Binder design against Trafficking protein particle complex subunit 6B

The target is Trafficking protein particle complex subunit 6B, with the sequence: MADEALFLLLHNELVSGLYKSAEQGEVENGRCITKLENMGFRVGQGLIERFTKDTARFKDELDIMKFICKDFWTTVFKKQIDNLRTNHQGIYVLQDNKFRLLTQMSAGKQYLEHAPKYLAFTCGLIRGGLSNLGIKSIVTAEVSAMPACKFQVMIQKM

The starting binder has the sequence: KKKKKIKKFIKKMIKKFDKIEKALEKLAKKNKKNKKKIKKLIKKLRKYKKKLIKLKDDVDNNDDDGDDDIEDKVEDILILMAELILEVQKLI

A model of the two together, with the target as the first chain:
């Protein structure tokens, strides 16, 4: 089908194909995570550039993060972030209660071992999108309760 | 070993590009509002697929030094395809 399956189809092959987790060991897993994050970064830059061509204006940092939770997330995953939290000092937590890339993992597998590879591209998407807006960030992710996850975005002022 | 792994991956990606191409062709028929835009994106997809096929052939003809360049070029094409997919998803 042409709806939400297209991106999931490509992402699944990125994780399972060239960057197989089961055969590579810990060092190669780190390289795969870095490559996936970097690819996500480049794609995220392009995606934000297309949104801002329609003259989207952001009032402040919170407005940008709300945009990522709504329009950005909907374009990629066909849903919104379920909860956005902030300490109002540059740390944001984006919670997705049923993250579509994690639902691709088989039930009964050791999901904690493999989950970072399924989250890495998306961490890159967020970091790349923010970078296109001139914002440096560190983006990390963790699995809350499968398939729920959280993305922590730390805005950097360096 | 590295050549065989890279070639196998490129073959899998070409099959996935074929699937995505068919899905976009169906979408262009159903979405009359964006038909022209989707058809332009299908042309881009076909160019990306041609590049993958050429890179697959280059694996057979390259020495060991050329394999790292092929991996980088494959990654660039996959990034372009991801951007294409997201552009389609934004249209619909």

All structures, and the effect of every sequence change, are computed predictions rather than measurements.

1. What happens when the starting binder takes glutamine in place of Ile79 and glutamine in place of Leu86? Predicted affinity is far lower, and the pair is dropped. On the binder's third helix, Ile79 lies against the target's Met39, Arg42 and Val43, and Leu86 against its Phe7, Leu47 and Val76. The variant cannot be placed reliably. Polar amides probably suit these largely hydrophobic patches poorly, though neither replacement can be blamed alone.

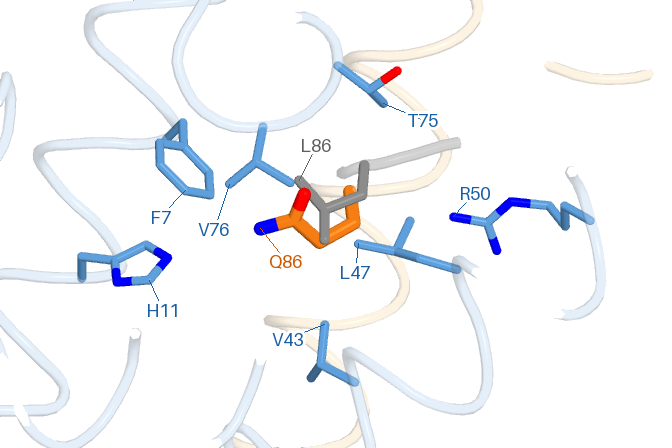
Glutamine in place of binder Leu86 near target Phe7, Leu47 and Val76, with the old side chain gray, the new one orange and target residues blue. Each close-up shows one of several predicted models, with close polar atoms joined by dashes; some don't hold up in repeat predictions, and the text doesn't count them.

2. How does the starting binder fare with valine in place of Ile20 and alanine in place of Glu75? It comes out far behind in the prediction, with no dependable binding position. Ile20, on the first helix, touches the target's Leu6, while Glu75 rests against its Lys35 and Met39. Both side chains shrink and one loses its charge, but this step cannot show which change matters.

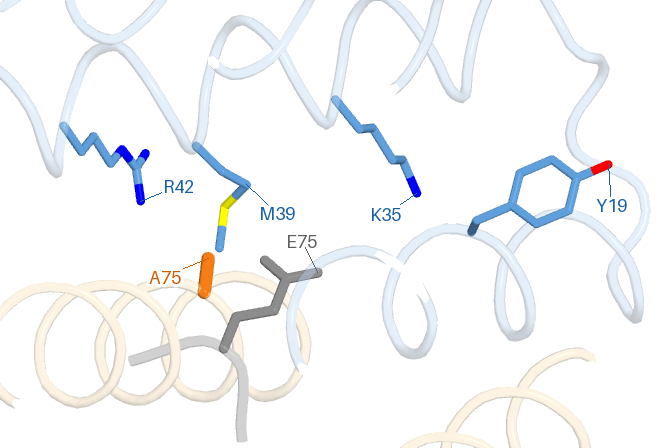
Alanine in place of binder Glu75, with target Tyr19, Lys35, Met39 and Arg42.

3. What does valine in place of Ile79 do by itself? It is predicted to improve binding, and this variant becomes the best design so far. Valine meets the same target residues as isoleucine: Met39, Arg42 and Val43. It is still branched and hydrophobic but one carbon smaller, so it may fit more comfortably, although the unchanged contacts do not explain the gain.

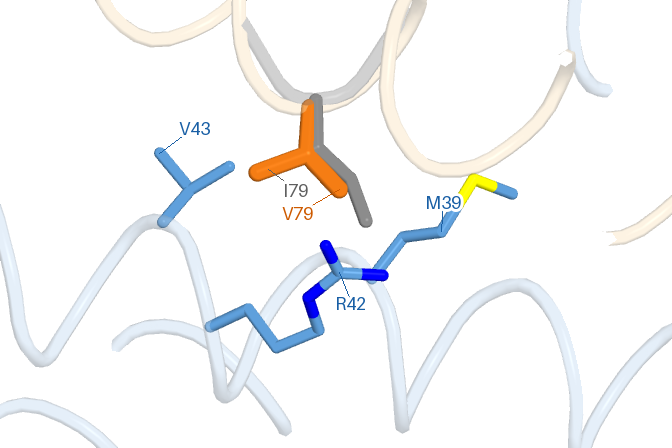
Valine in place of binder Ile79, with target Met39, Arg42 and Val43.

4. With Val79 carried forward, what is the effect of methionine in place of Glu83? Predicted affinity stays about the same, so Glu83 remains. The glutamate lies against the target's Val43, and methionine extends that contact to Gly46 and Arg50. Touching more of the target here brings no evident benefit.

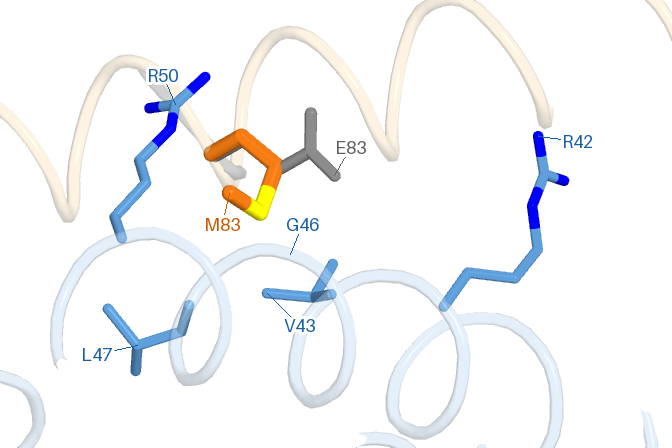
Methionine in place of binder Glu83, with target Arg42, Val43, Gly46, Leu47 and Arg50.

5. On the first helix, what comes of phenylalanine in place of Met13? The predicted effect is neutral, and the replacement is not kept. Methionine rests on the target's Glu13, whereas the ring also reaches its Leu10 and Leu14. An aromatic ring is a reasonable partner for leucines, and the contacts leave it unclear why nothing is gained.

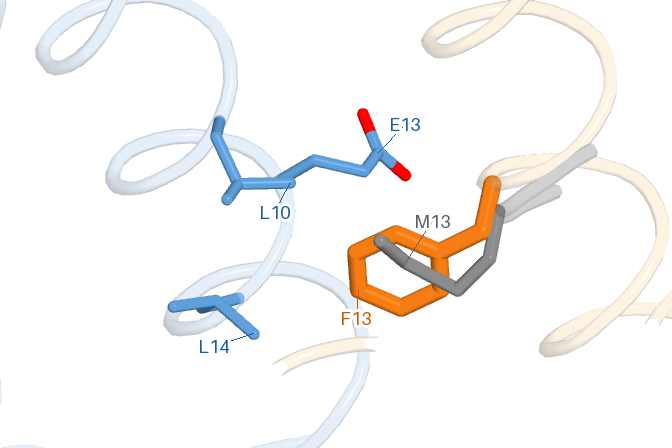
Phenylalanine in place of binder Met13, with target Leu10, Glu13 and Leu14.

6. How does glutamate in place of Val79 compare with the best design so far? It is expected to reduce affinity sharply, and Val79 stays. Valine sits among the target's Met39, Arg42 and Val43, but the glutamate variant has no trustworthy position on the target. Although Arg42 offers an opposite charge, the likely cost of burying a carboxylate beside methionine and valine seems to outweigh it.

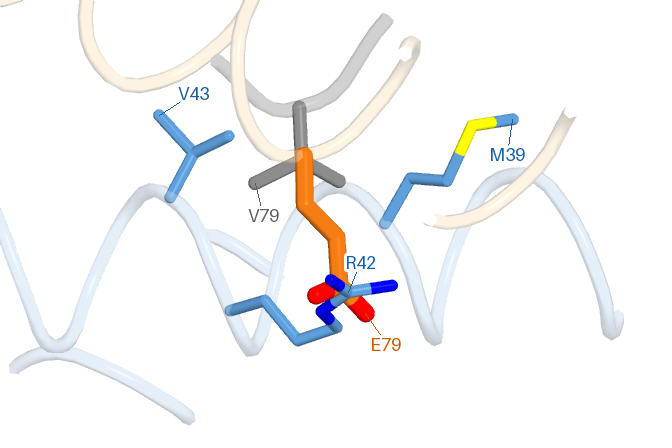
Glutamate in place of binder Val79, laid onto the earlier design's pose, with target Met39, Arg42 and Val43.

7. What follows from phenylalanine in place of Ala82? Predicted affinity is higher, making this the best design so far. From the third helix, alanine reaches only the target's Val43. The ring keeps that contact and adds Phe7, Leu10, His11, Leu14 and Phe121, apparently filling a mostly hydrophobic pocket that alanine left open. Neighbors adjust too: the binder's Phe9 gains contact with the target's Leu14, while the binder's Leu78 loses it.

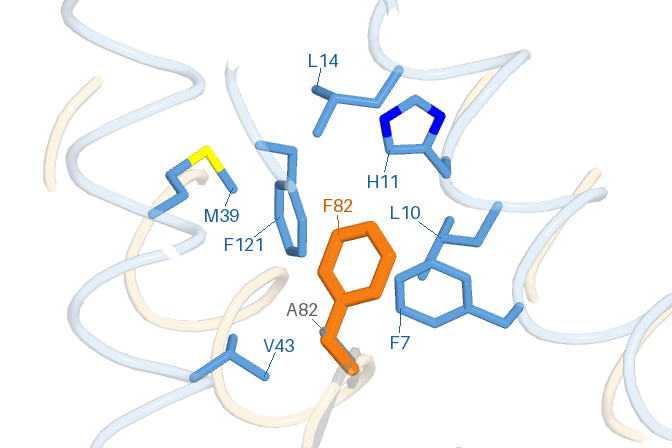
Phenylalanine in place of binder Ala82, with target Phe7, Leu10, His11, Leu14, Val43 and Phe121.

8. Now that the binder carries Val79 and Phe82, what do methionine in place of Phe9 and phenylalanine in place of Met13 do together? The variant comes out level in the prediction and is set aside. Phe9 covers the target's Leu14, Gly17 and Leu18, of which methionine retains only Leu18. Meanwhile the new ring at binder position 13 spreads from the target's Glu13 to its Leu10, Leu14 and Leu18. One position may be making up for the other.

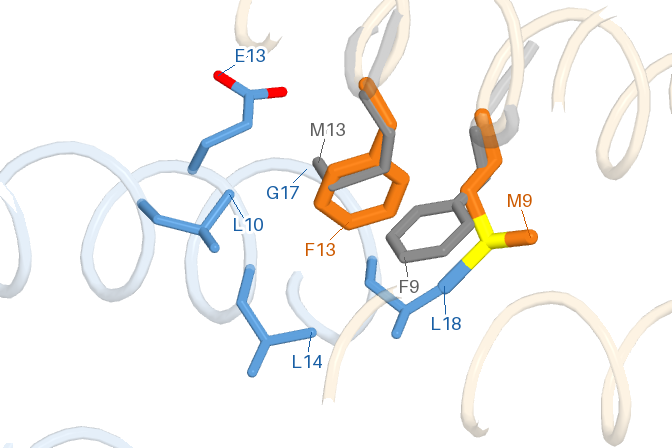
Methionine in place of binder Phe9 and phenylalanine in place of binder Met13, with target Leu10, Glu13, Leu14, Gly17 and Leu18.

9. What is the result of glutamine in place of Glu75? Predicted binding hardly changes, and the glutamate stays. Glu75 forms a salt bridge with the target's Lys35, while the uncharged glutamine only grazes Lys35 and Met39. That bridge therefore appears dispensable in this design, perhaps because water competes well for both charges.

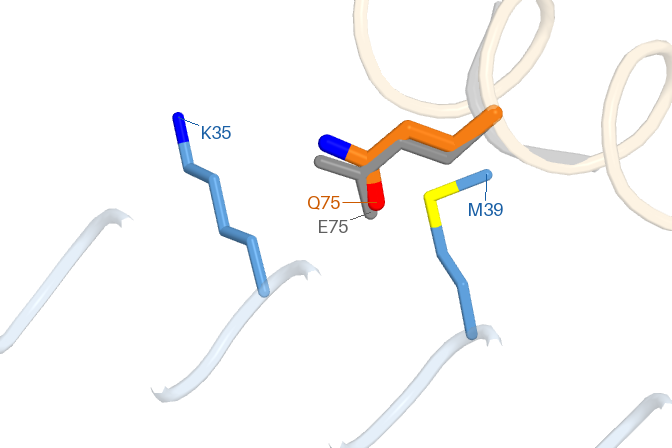
Glutamine in place of binder Glu75, with target Lys35 and Met39.

10. What about aspartate in place of Glu75 together with glutamine in place of Glu83? The pair is expected to leave affinity much as it is, and neither is adopted. The shorter aspartate preserves the salt bridge to the target's Lys35 and also touches its Met39. Gln83, like the glutamate before it, merely brushes the target's Arg42, Val43 and Gly46. These conservative replacements seem to disturb little.

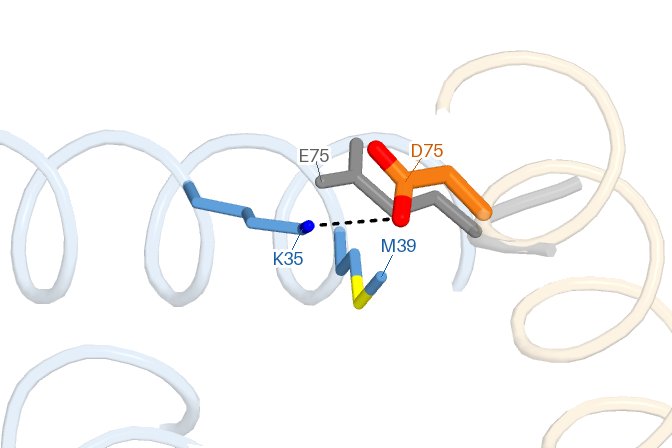
Aspartate in place of binder Glu75, with target Lys35 and Met39.

11. How does the binder respond to glycine in place of Ala23 and glutamate in place of Leu78? The predicted effect is strongly negative, and both are discarded. Ala23 only skims the target's Leu6, and glycine makes no consistent contact. Glu78 still lies against the target's Met39, as leucine does, but brings a charge to a nonpolar partner. On the first helix, the binder's Met13 and Lys16 lose their packing against the target's Glu13 and Leu9, respectively. Glycine may loosen that helix, the charge may be costly to bury, or both.

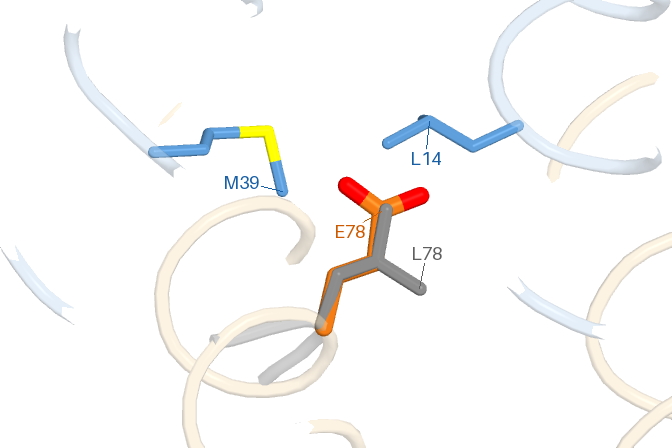
Glutamate in place of binder Leu78, with target Leu14 and Met39.

12. What happens with alanine in place of Lys16 and methionine in place of Lys90? The variant comes out ahead in the prediction and becomes the best design so far. Ala16 still touches the target's Glu13 but gives up the lysine's salt bridge to it and its contact with Leu9. The binder's Lys12 now bridges to Glu13 instead. Near the end of the third helix, Met90 keeps the contact with the target's Phe51 and adds Arg50. A neutral side chain plausibly suits that aromatic ring and positive charge better than lysine does, but the credit cannot be divided between the replacements.

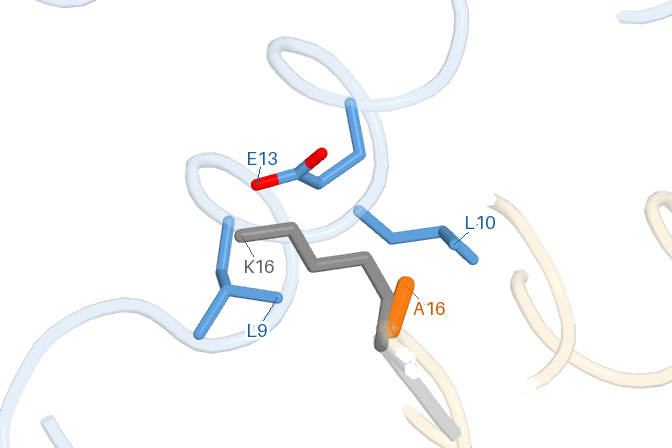
Alanine in place of binder Lys16, with target Leu9, Leu10 and Glu13.

13. With Ala16 and Met90 also carried forward, what does leucine in place of Glu83 do? Predicted affinity is essentially unchanged, so Glu83 is retained. The glutamate makes only glancing contact, whereas leucine settles against the target's Val43, Gly46 and Arg50. As with methionine in step 4, extra nonpolar contact here seems to count for little.

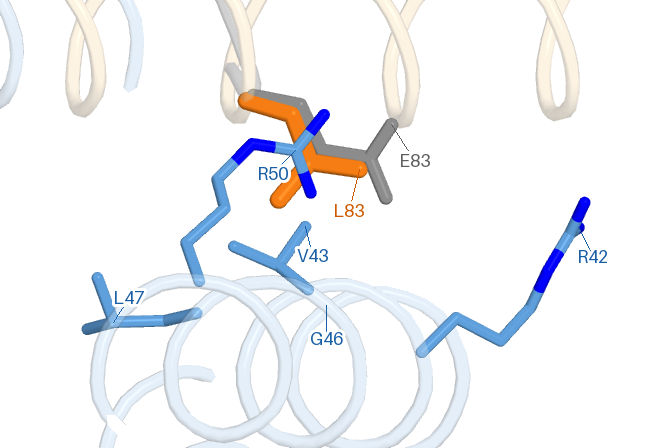
Leucine in place of binder Glu83, with target Arg42, Val43, Gly46, Leu47 and Arg50.

14. What is the effect of alanine in place of Met81? The two designs are about even in the prediction, and methionine stays. Met81 leans on the target's Leu10, which alanine scarcely reaches. The binder's Phe82 and Ile85 also cover that leucine, which may be why the loss is tolerated.

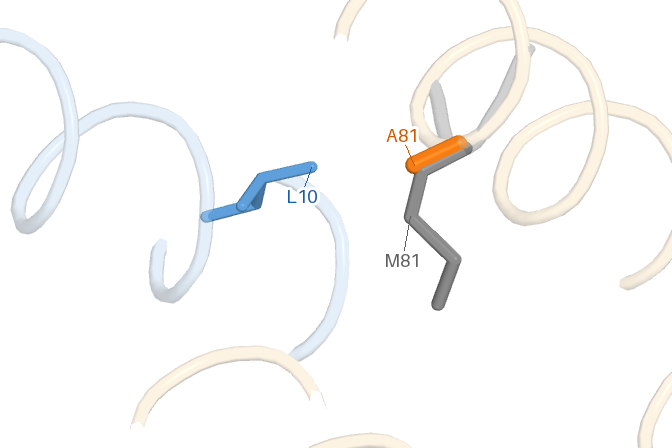
Alanine in place of binder Met81, with target Leu10.

15. How does tryptophan in place of Lys12 fare? It is predicted neither to improve nor to impair binding appreciably, and is not kept. Lys12 lies along the target's Glu13, Ser16 and Gly17, with a salt bridge to Glu13. Tryptophan instead hydrogen-bonds to the side chain and backbone of Glu13, still covers Ser16 and Gly17, and reaches the target's Lys20. The binder's Lys5 loses a hydrogen bond to the backbone of the target's Ser21, so gains and losses may cancel.

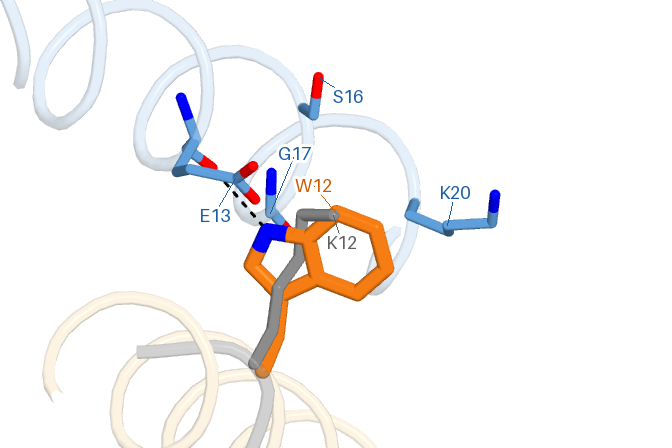
Tryptophan in place of binder Lys12, with target Glu13, Ser16, Gly17 and Lys20.

16. What if tryptophan in place of Lys12 is combined with glutamine in place of Glu75? The predicted effect is again neutral, leaving the best design so far as it is. Trp12 makes the same contacts as in step 15, and Gln75 rests on the target's Met39 without a salt bridge to its Lys35. The design seems able to spare both original bridges at once, at least with these substitutes.

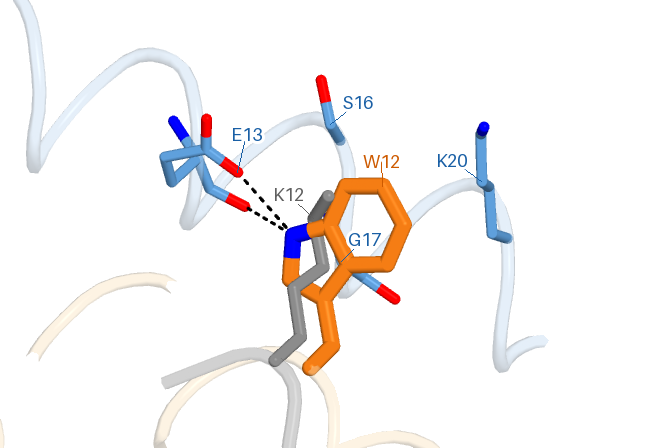
Tryptophan in place of binder Lys12, with target Glu13, Ser16, Gly17 and Lys20.

17. What does valine in place of Ile20 do on its own? Predicted affinity holds about steady, and Ile20 remains. Isoleucine now lies against the target's Leu9 and Leu10, while the shorter valine only brushes its Leu6 and Leu9. This tolerance might point to Ala75 as the trouble in step 2, but the binder has changed since then, so the cause stays uncertain.

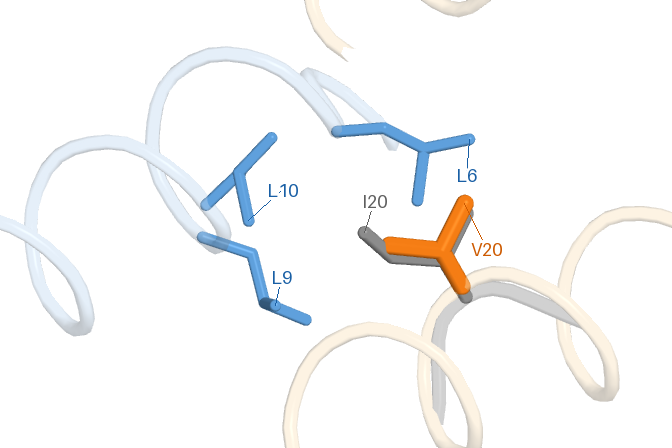
Valine in place of binder Ile20, with target Leu6, Leu9 and Leu10.

18. What comes of glutamate in place of Val79 along with methionine in place of Phe82? The pair is predicted to impair binding and is dropped. Glu79 keeps valine's neighbors and forms a salt bridge with the target's Arg42, but the binder's Asp76 loses its own bridge to that arginine. Met82 reaches most of the ring's pocket but misses the target's Leu14. A partly buried charge would agree with step 6, though looser filling of the pocket may also contribute.

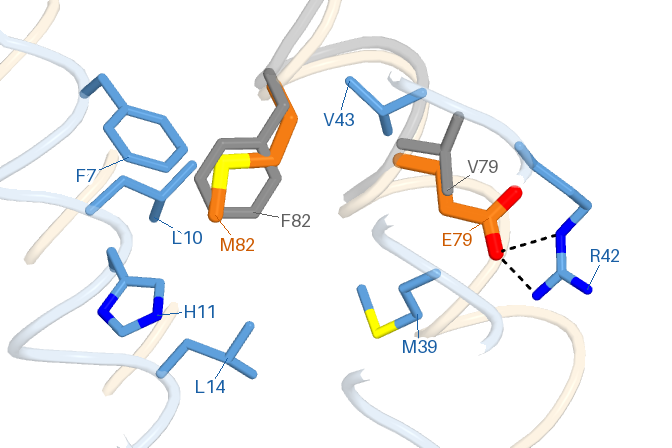
Glutamate in place of binder Val79 and methionine in place of binder Phe82, with target Phe7, Leu10, His11, Leu14, Met39, Arg42 and Val43.

The best design overall comes from step 12 and differs from the start at Ala16, Val79, Phe82 and Met90. It comes out far ahead of the starting binder in the prediction, with a confidently modelled interface.

Its sequence is: KKKKKIKKFIKKMIKAFDKIEKALEKLAKKNKKNKKKIKKLIKKLRKYKKKLIKLKDDVDNNDDDGDDDIEDKVEDILVLMFELILEVQMLI

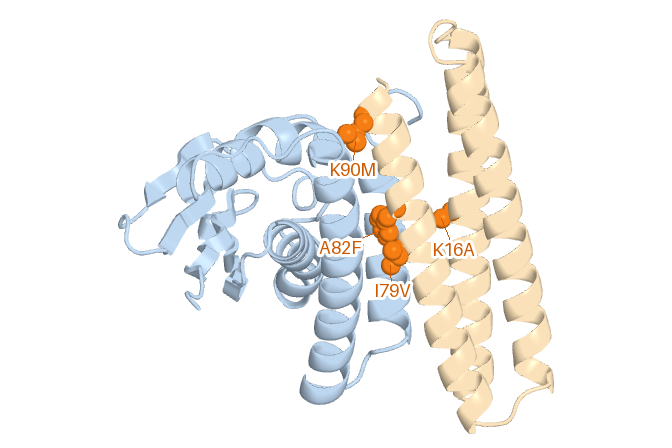
The whole final complex, with the target pale blue, the binder pale orange and the side chains that differ from the start as orange spheres.

The predictions favor a hydrophobic face on the binder's third helix. The clearest preferences are a small, branched, nonpolar residue at position 79, against the target's Met39 and Val43, and an aromatic ring at 82, in the pocket lined by its Phe7, Leu10, His11, Leu14 and Phe121. The binder's Leu78, Ile85 and Leu86 extend this face, while its Asp76 and Glu87 pair with the target's Arg42 and Arg50 and its Gln89 hydrogen-bonds to the target's backbone, though none of these is tested alone. Alanine at binder position 16 and methionine at 90 are favored as a pair.

The first helix adds nonpolar cover for the target's leucines, but the replacements at binder positions 12, 13 and 20 that are tried singly make little predicted difference, as do those at 75, 81 and 83. The main thing to avoid is glutamate at 79, even with an arginine nearby. The predictions also disfavor glutamines at both 79 and 86, glycine at 23 with glutamate at 78, and valine at 20 with alanine at 75. Overall, they favor well-fitted nonpolar side chains at the center of the interface over added contacts around it.